# Side-chain replacements in a nanobody against a bacterial CBS domain-containing protein

The target was a bacterial CBS domain-containing protein: MDPKKTQIKDIMQAQVKTISAKTPIEAAAQMMYEQKVSSLIIEPVDERDSFGILTRKDVIEALIIDRMLEFPQLVEDVMSKPAITASGNLSIENCLKLMRMAGTRRLPVVDGTKLTGIISNTDIFISYFRKS

The starting design was a 121-residue nanobody: QVQLVESGGGLVQAGGSLRLSCAASGFTSSNLIFAWYRQAPGKEREWVAAIRLRTGDTRYADSVKGRFTISRDNAKNTVYLQMNSLKPEDTAVYYCNVDAKIPYEGWGEYWGQGTQVTVSA

Modelled complex:
């Protein structure tokens, strides 16, 4: 792969799982387990809203160490919002730089306001060994 | 820059009332959990009350339940502690504490410098 030319839309996971911001965090954890996914995306409620992202790390920390004086927690209380997103046209190299700047190993991929996938360190690592 | 400013402490006679305020500034999220803690001389800091700013849900320590009321003003990112039926045992430095969700970093914890409450017999 050429990291300056290969676009992340060509290596990303196009089937991304979404969840409601109003979902209890325990149910989100169960969904991650059952669907075998490490992150869930929260879509904007309208054109003025941003994406959110919830990771397994977020969920586990909320359940085990971030008890928040035992207040019930919803996805919206734990997720990262606004989520930093990437264009599908972004090169692998620039995507890695964006991940480094954001302190994250995964990004929702969007086309304008449309969620098109998710890109992760793992996707990029696997693509490194492919001959395309 | 994040700042927490407590106010409203003072000297009051037993049976009296005080209202503490904690004003937060510099936070970019409305997902804040405010808590009041107190520390009497020679004792460990103890939790008193908490409120989740977004929902208004409240929690109270048993020692203050029914006497103290925590409330919020979301427009000002300010939380109040109304302390009624004060007892000498309530004498302490009262600290405002905030847990704030920081995108991509988890939860940050912030403390004020405290305000003295003294309840005379």

All structures and binding effects here were predicted by computation, not measured. Numbering is sequential along each chain rather than by an antibody scheme.

In the starting model, binder Ile33, Ala50, Arg52, Asp57 and Arg59 surrounded target Phe71. Binder Ile33, Asp99 and Trp107 touched target Met68, and framework Trp47 met target Leu69. CDR2 arginines 52 and 54 formed salt bridges with target Asp77, the latter also with target Glu76. In CDR3, Tyr104 lay against target Ile53, Ser80, Ala83, Ile84 and Thr104.

Each design was made from, and compared with, the best so far, called the reference.

## 1. p.Asn31Arg/p.Asp57Ser

The predicted interaction between the target and the p.Asn31Arg/p.Asp57Ser variant suffered. Binder Asn31 had hydrogen-bonded to the backbone of target Asp77, and binder Asp57 had touched target Phe71. The variant could not be placed reliably, so contacts could not explain the decline. The starting design remained the reference.

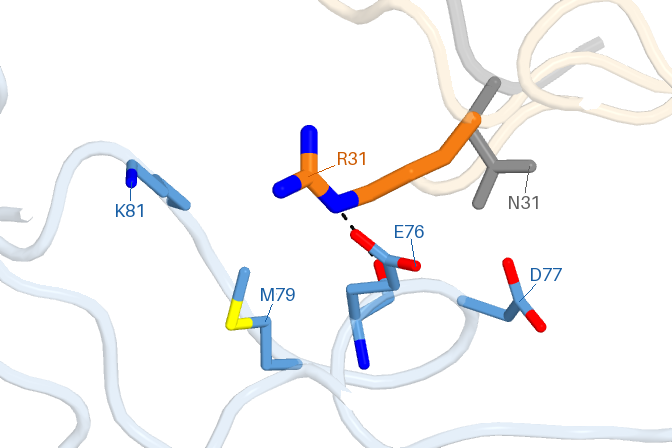
Binder p.Asn31Arg near target Glu76, Asp77 and Met79, with the old side chain gray, the new one orange and target residues blue. In every panel, a dashed line is a polar contact in that particular model; the text goes by what most predictions agree on, which may be fewer bonds.

## 2. p.Arg59Lys/p.Pro103Asn

In silico, p.Arg59Lys/p.Pro103Asn raised affinity for the target. Binder Lys59 kept the arginine's contact with target Phe71 and added a hydrogen bond to the backbone of target Glu70. Binder Asn103 stayed against target Ser80 and bonded to the backbone of target Lys81, which proline's side chain cannot do.

These bonds plausibly outweighed the lost contact between binder Tyr104 and target Ala83, though neither replacement was tested alone. Both entered the reference.

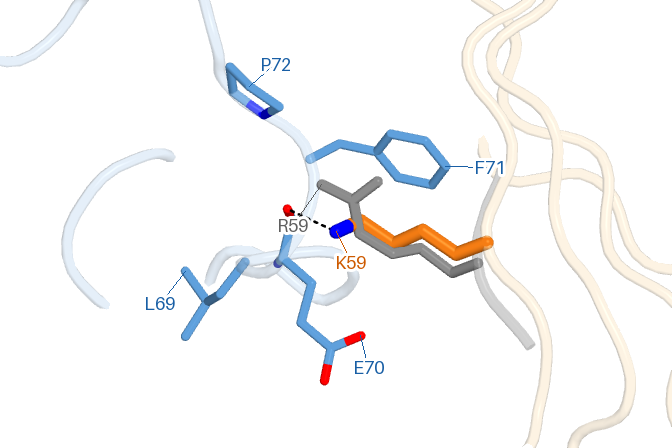
Binder p.Arg59Lys beside target Leu69, Glu70 and Phe71.

## 3. p.Tyr104Glu/p.Gly108Phe

With p.Tyr104Glu/p.Gly108Phe, binding was expected to decrease sharply relative to the reference. Binder Glu104 hydrogen-bonded to target Lys57 and Thr104 but lost the tyrosine's contacts with target Ile53, Ser80 and Ile84. Binder Lys101 and Asn103 also lost contacts, while position 108 made no lasting contact before or after. A carboxylate probably suited this partly hydrophobic patch poorly. The pair was dropped.

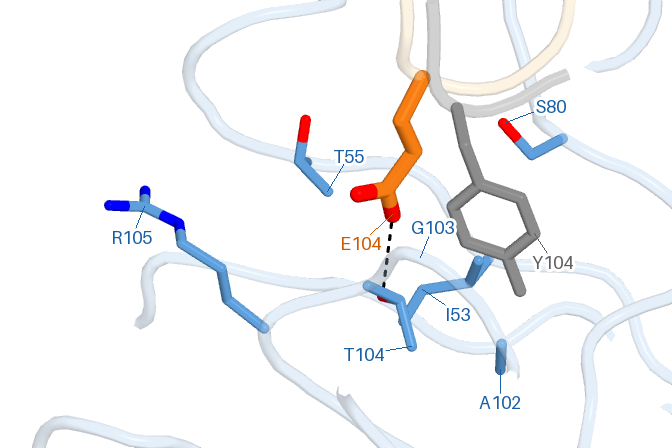
Binder p.Tyr104Glu among target Ile53, Ser80 and Thr104.

## 4. p.Asn31Lys/p.Trp107Glu

The modelled interaction with the target suffered badly in the p.Asn31Lys/p.Trp107Glu variant. In the current reference, binder Asn31 contacted target Asp77, and binder Trp107 rested on target Arg67. No dependable arrangement emerged for the variant, leaving the cause open, and neither replacement was kept.

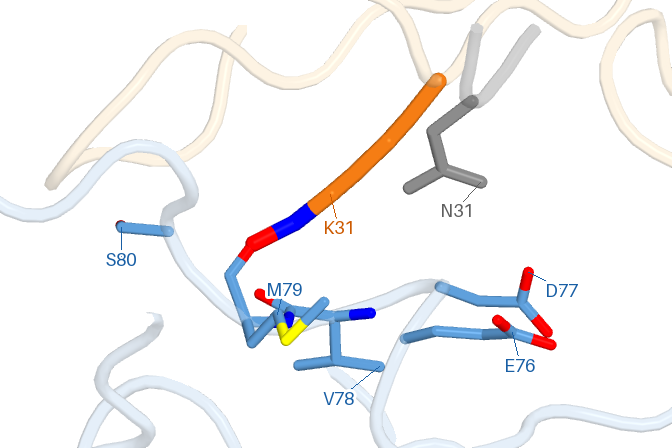
Binder p.Asn31Lys near target Asp77, Val78 and Met79.

## 5. p.Arg54Asn

By computation, p.Arg54Asn lowered affinity. Binder Arg54 had formed salt bridges with target Glu76 and Asp77, which the shorter, neutral asparagine hardly reached. Pairing with these acids apparently outweighed any repulsion from nearby target Lys22. The arginine stayed.

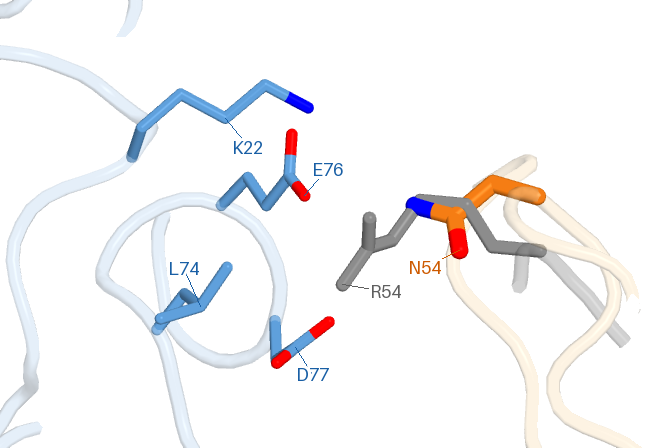
Binder p.Arg54Asn with target Lys22, Glu76 and Asp77.

## 6. p.Asn31Arg/p.Asp99Leu

With p.Asn31Arg/p.Asp99Leu, binding was expected to increase over the reference. Binder Arg31 still lay against target Asp77, but its hydrogen bond went to the backbone of target Met79 instead. Binder Asp99 had touched target Arg67, whereas the leucine only grazed target Leu69. Binder Arg52 and Trp107 gained contacts with target Gln73 and Ile65 respectively, and binder Ile33 lost target Met68.

Removing a charge beside a hydrophobic loop may have helped, although this design could not separate the replacements. Both were carried forward.

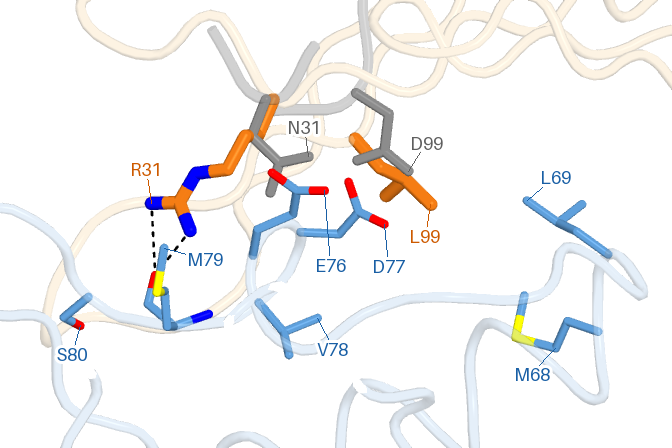
Binder p.Asn31Arg/p.Asp99Leu with target Met68, Leu69, Asp77 and Met79.

## 7. p.Trp107Ala

The predicted interaction between the target and the p.Trp107Ala variant benefited. The tryptophan had leaned on target Ile65, while the alanine met target Asp66. Binder Ile33 and Leu99 now touched target Met68, and binder Lys59 bonded to the backbone of target Leu69. Binder Arg52 lost target Gln73, and binder Lys101 lost its salt bridge to target Asp58.

Removing the bulky ring may have let the target loop settle more closely against the nanobody. This design became the reference.

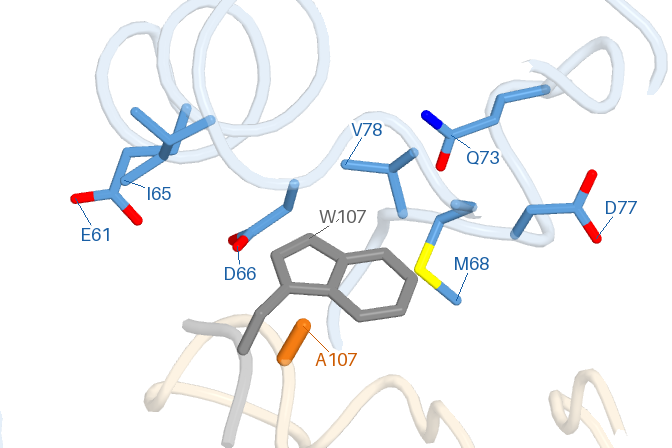
Binder p.Trp107Ala near target Ile65, Asp66 and Met68.

## 8. p.Thr58Asp

In silico, p.Thr58Asp left affinity about the same. Either side chain at binder position 58 only brushed target Phe71, consistent with a peripheral role. Binder Lys59 lost its bond to the backbone of target Glu70 at no evident cost. The reference was unchanged.

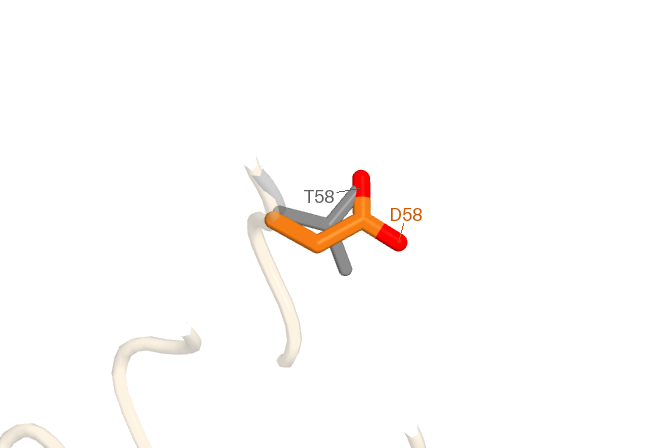
Binder p.Thr58Asp, with no target residue near enough to draw.

## 9. p.Ala35Met/p.Lys101Ile

For p.Ala35Met/p.Lys101Ile, expected binding fell far below the reference. Binder Ala35 had skimmed target Leu69, and binder Lys101 had rested on target Val78. Crowding by methionine or loss of the flexible lysine could have mattered, but the modelled complex was too uncertain to tell. Both replacements were discarded.

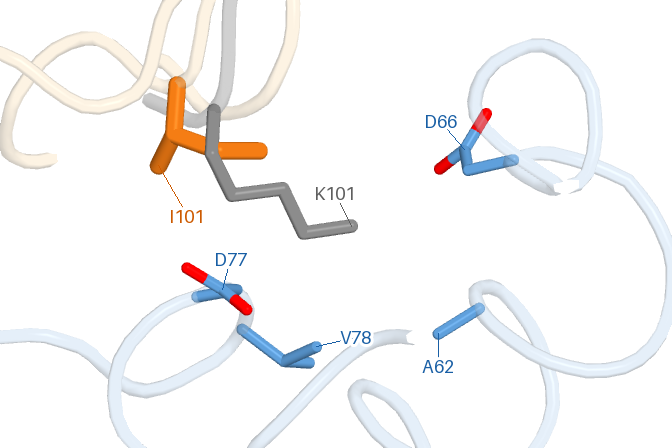
Binder p.Lys101Ile, laid onto the earlier design's pose, near target Asp66, Asp77 and Val78.

## 10. p.Arg52Ile/p.Arg54Asn

The computed interaction suffered heavily with p.Arg52Ile/p.Arg54Asn. Binder Ile52 preserved contact with target Phe71, but binder Asn54 found no steady partner, and the salt bridges to target Glu76 and Asp77 vanished. Binder Lys101 gained contacts, while binder Leu99 and Ala107 lost some. The drop exceeded that for p.Arg54Asn alone on an earlier reference, suggesting that the charge at 52 mattered too. Both arginines stayed.

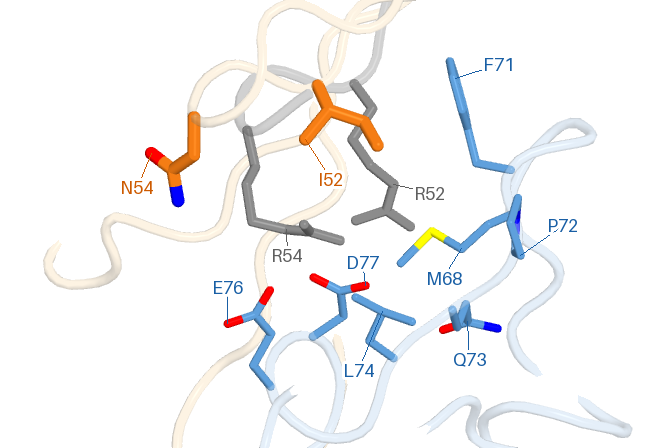
Binder p.Arg52Ile/p.Arg54Asn with target Phe71, Glu76 and Asp77.

## 11. p.Ala50Glu

In silico, p.Ala50Glu greatly lowered affinity. Binder Ala50 had touched only target Phe71, whereas glutamate also reached target Leu69 and Glu70, bonding to the latter's backbone. Despite further gains elsewhere, binder Arg31 lost its packing against target Asp77, binder Arg54 its salt bridge to that residue, and binder Asp57 its contact with target Phe71. A larger, charged group probably displaced the loop, and alanine was retained.

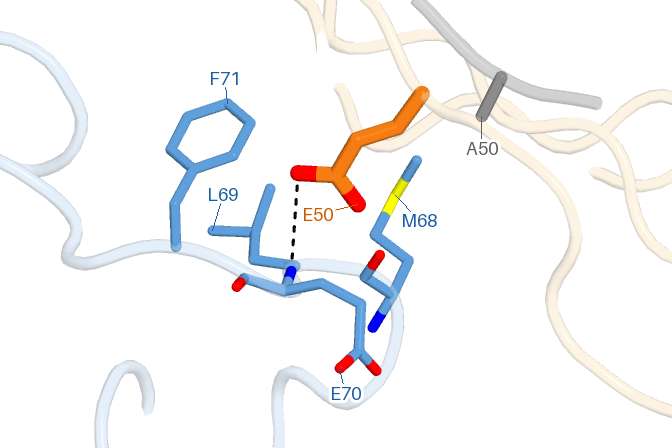
Binder p.Ala50Glu beside target Leu69, Glu70 and Phe71.

## 12. p.Ile33Met/p.Lys101Asn

With p.Ile33Met/p.Lys101Asn, binding was expected to decrease steeply. Binder Ile33 had spanned target Met68 and Phe71, with binder Lys101 on target Val78. The variant gave no trustworthy pose and was set aside. Like design 9, it removed Lys101 alongside another change, so the lysine's importance was only suggested.

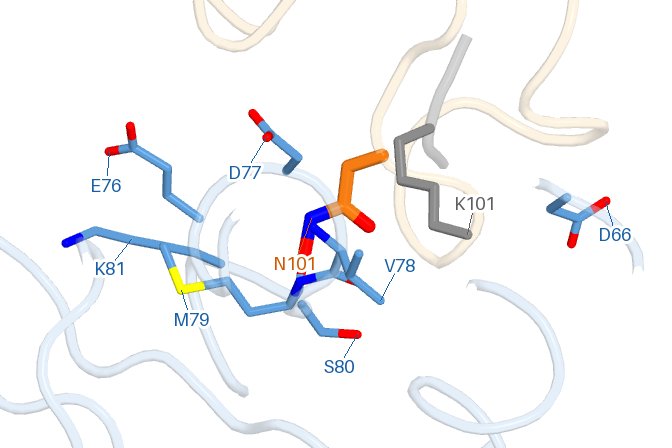
Binder p.Lys101Asn near target Asp77, Val78 and Met79.

## 13. p.Leu99Asp

The predicted interaction between the target and the p.Leu99Asp variant suffered. Binder Leu99 had contacted target Met68 and Leu69, while the restored aspartate kept only the methionine. This reversion isolated position 99 and supported a preference for a nonpolar side chain beside these hydrophobic residues. Leucine stayed.

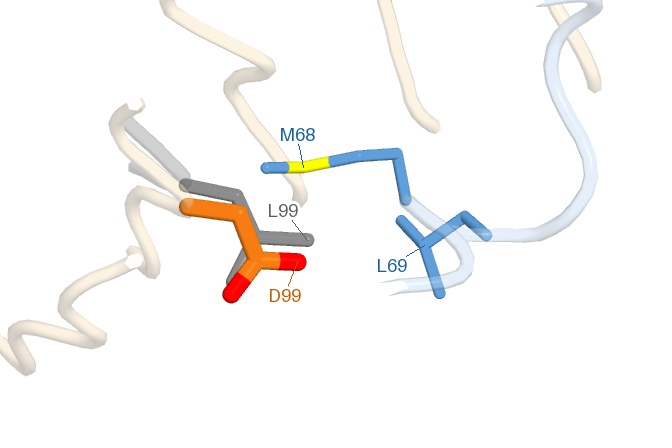
Binder p.Leu99Asp beside target Met68 and Leu69.

## 14. p.Leu99Trp/p.Asn103Tyr

By computation, p.Leu99Trp/p.Asn103Tyr lowered affinity severely. Binder Trp99 kept target Met68 but traded target Leu69 for Asp66. Binder Tyr103 still touched target Lys81, without the asparagine's bond to its backbone or contact with target Ser80. Binder Lys101 regained its salt bridge to target Asp58. Either ring may have been too large, and neither was adopted.

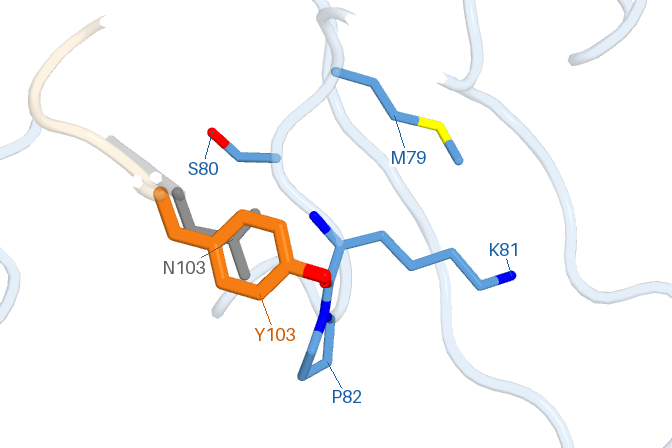
Binder p.Asn103Tyr near target Ser80, Lys81 and Pro82.

## 15. p.Ile33Ser/p.Thr58Lys

For p.Ile33Ser/p.Thr58Lys, binding was expected to fall far below the reference. Binder Ser33 kept target Met68 but lost target Phe71, which binder position 58 still only grazed. Binder Lys59 lost its bond to the backbone of target Leu69, though contacts appeared elsewhere. Losing isoleucine's hydrophobic bulk seemed the likelier cause, but the added lysine could not be excluded. The reference stood.

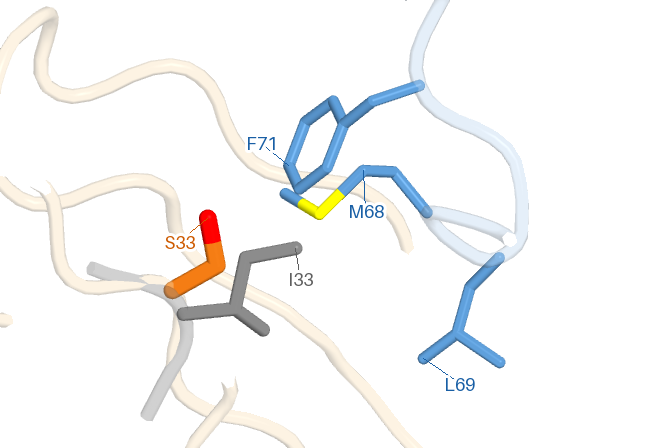
Binder p.Ile33Ser with target Met68, Leu69 and Phe71.

## The final design and the target's preferences

Design 7 was the best overall, carrying p.Asn31Arg/p.Arg59Lys/p.Asp99Leu/p.Pro103Asn/p.Trp107Ala. Its predicted binding was far better than the starting design's, and its interface was modelled with confidence.

Final sequence: QVQLVESGGGLVQAGGSLRLSCAASGFTSSRLIFAWYRQAPGKEREWVAAIRLRTGDTKYADSVKGRFTISRDNAKNTVYLQMNSLKPEDTAVYYCNVLAKINYEGAGEYWGQGTQVTVSA

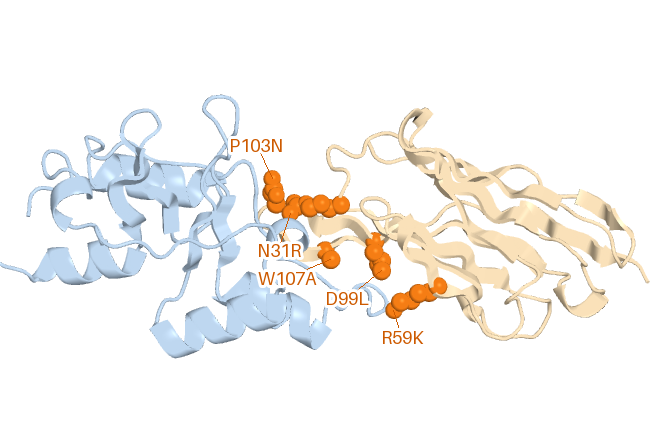
The whole final complex, with the target pale blue, the binder pale orange and side chains that differ from the start as orange spheres.

Around target Met68, Leu69 and Phe71, the predictions favored modest hydrophobic side chains at binder Ile33 and Leu99, with small alanines at 50 and 107. Opposite target Glu76 and Asp77, they favored long, positive side chains at binder Arg52 and Arg54. Against target Ile53 and Ile84, they favored keeping the binder's aromatic Tyr104.

Binder Arg31, Lys59 and Asn103 supplied hydrogen bonds to the target backbone, and binder Lys101 covered target Val78. Support for these residues, as for Tyr104, came only from paired replacements.

The predictions argued against acids at binder positions 50 and 99 and against removing the CDR2 arginines. Less directly, they disfavored an acid at 104, serine at 33, and large rings at 99 and 103 together. New contacts did not ensure better predicted binding when established ones were lost.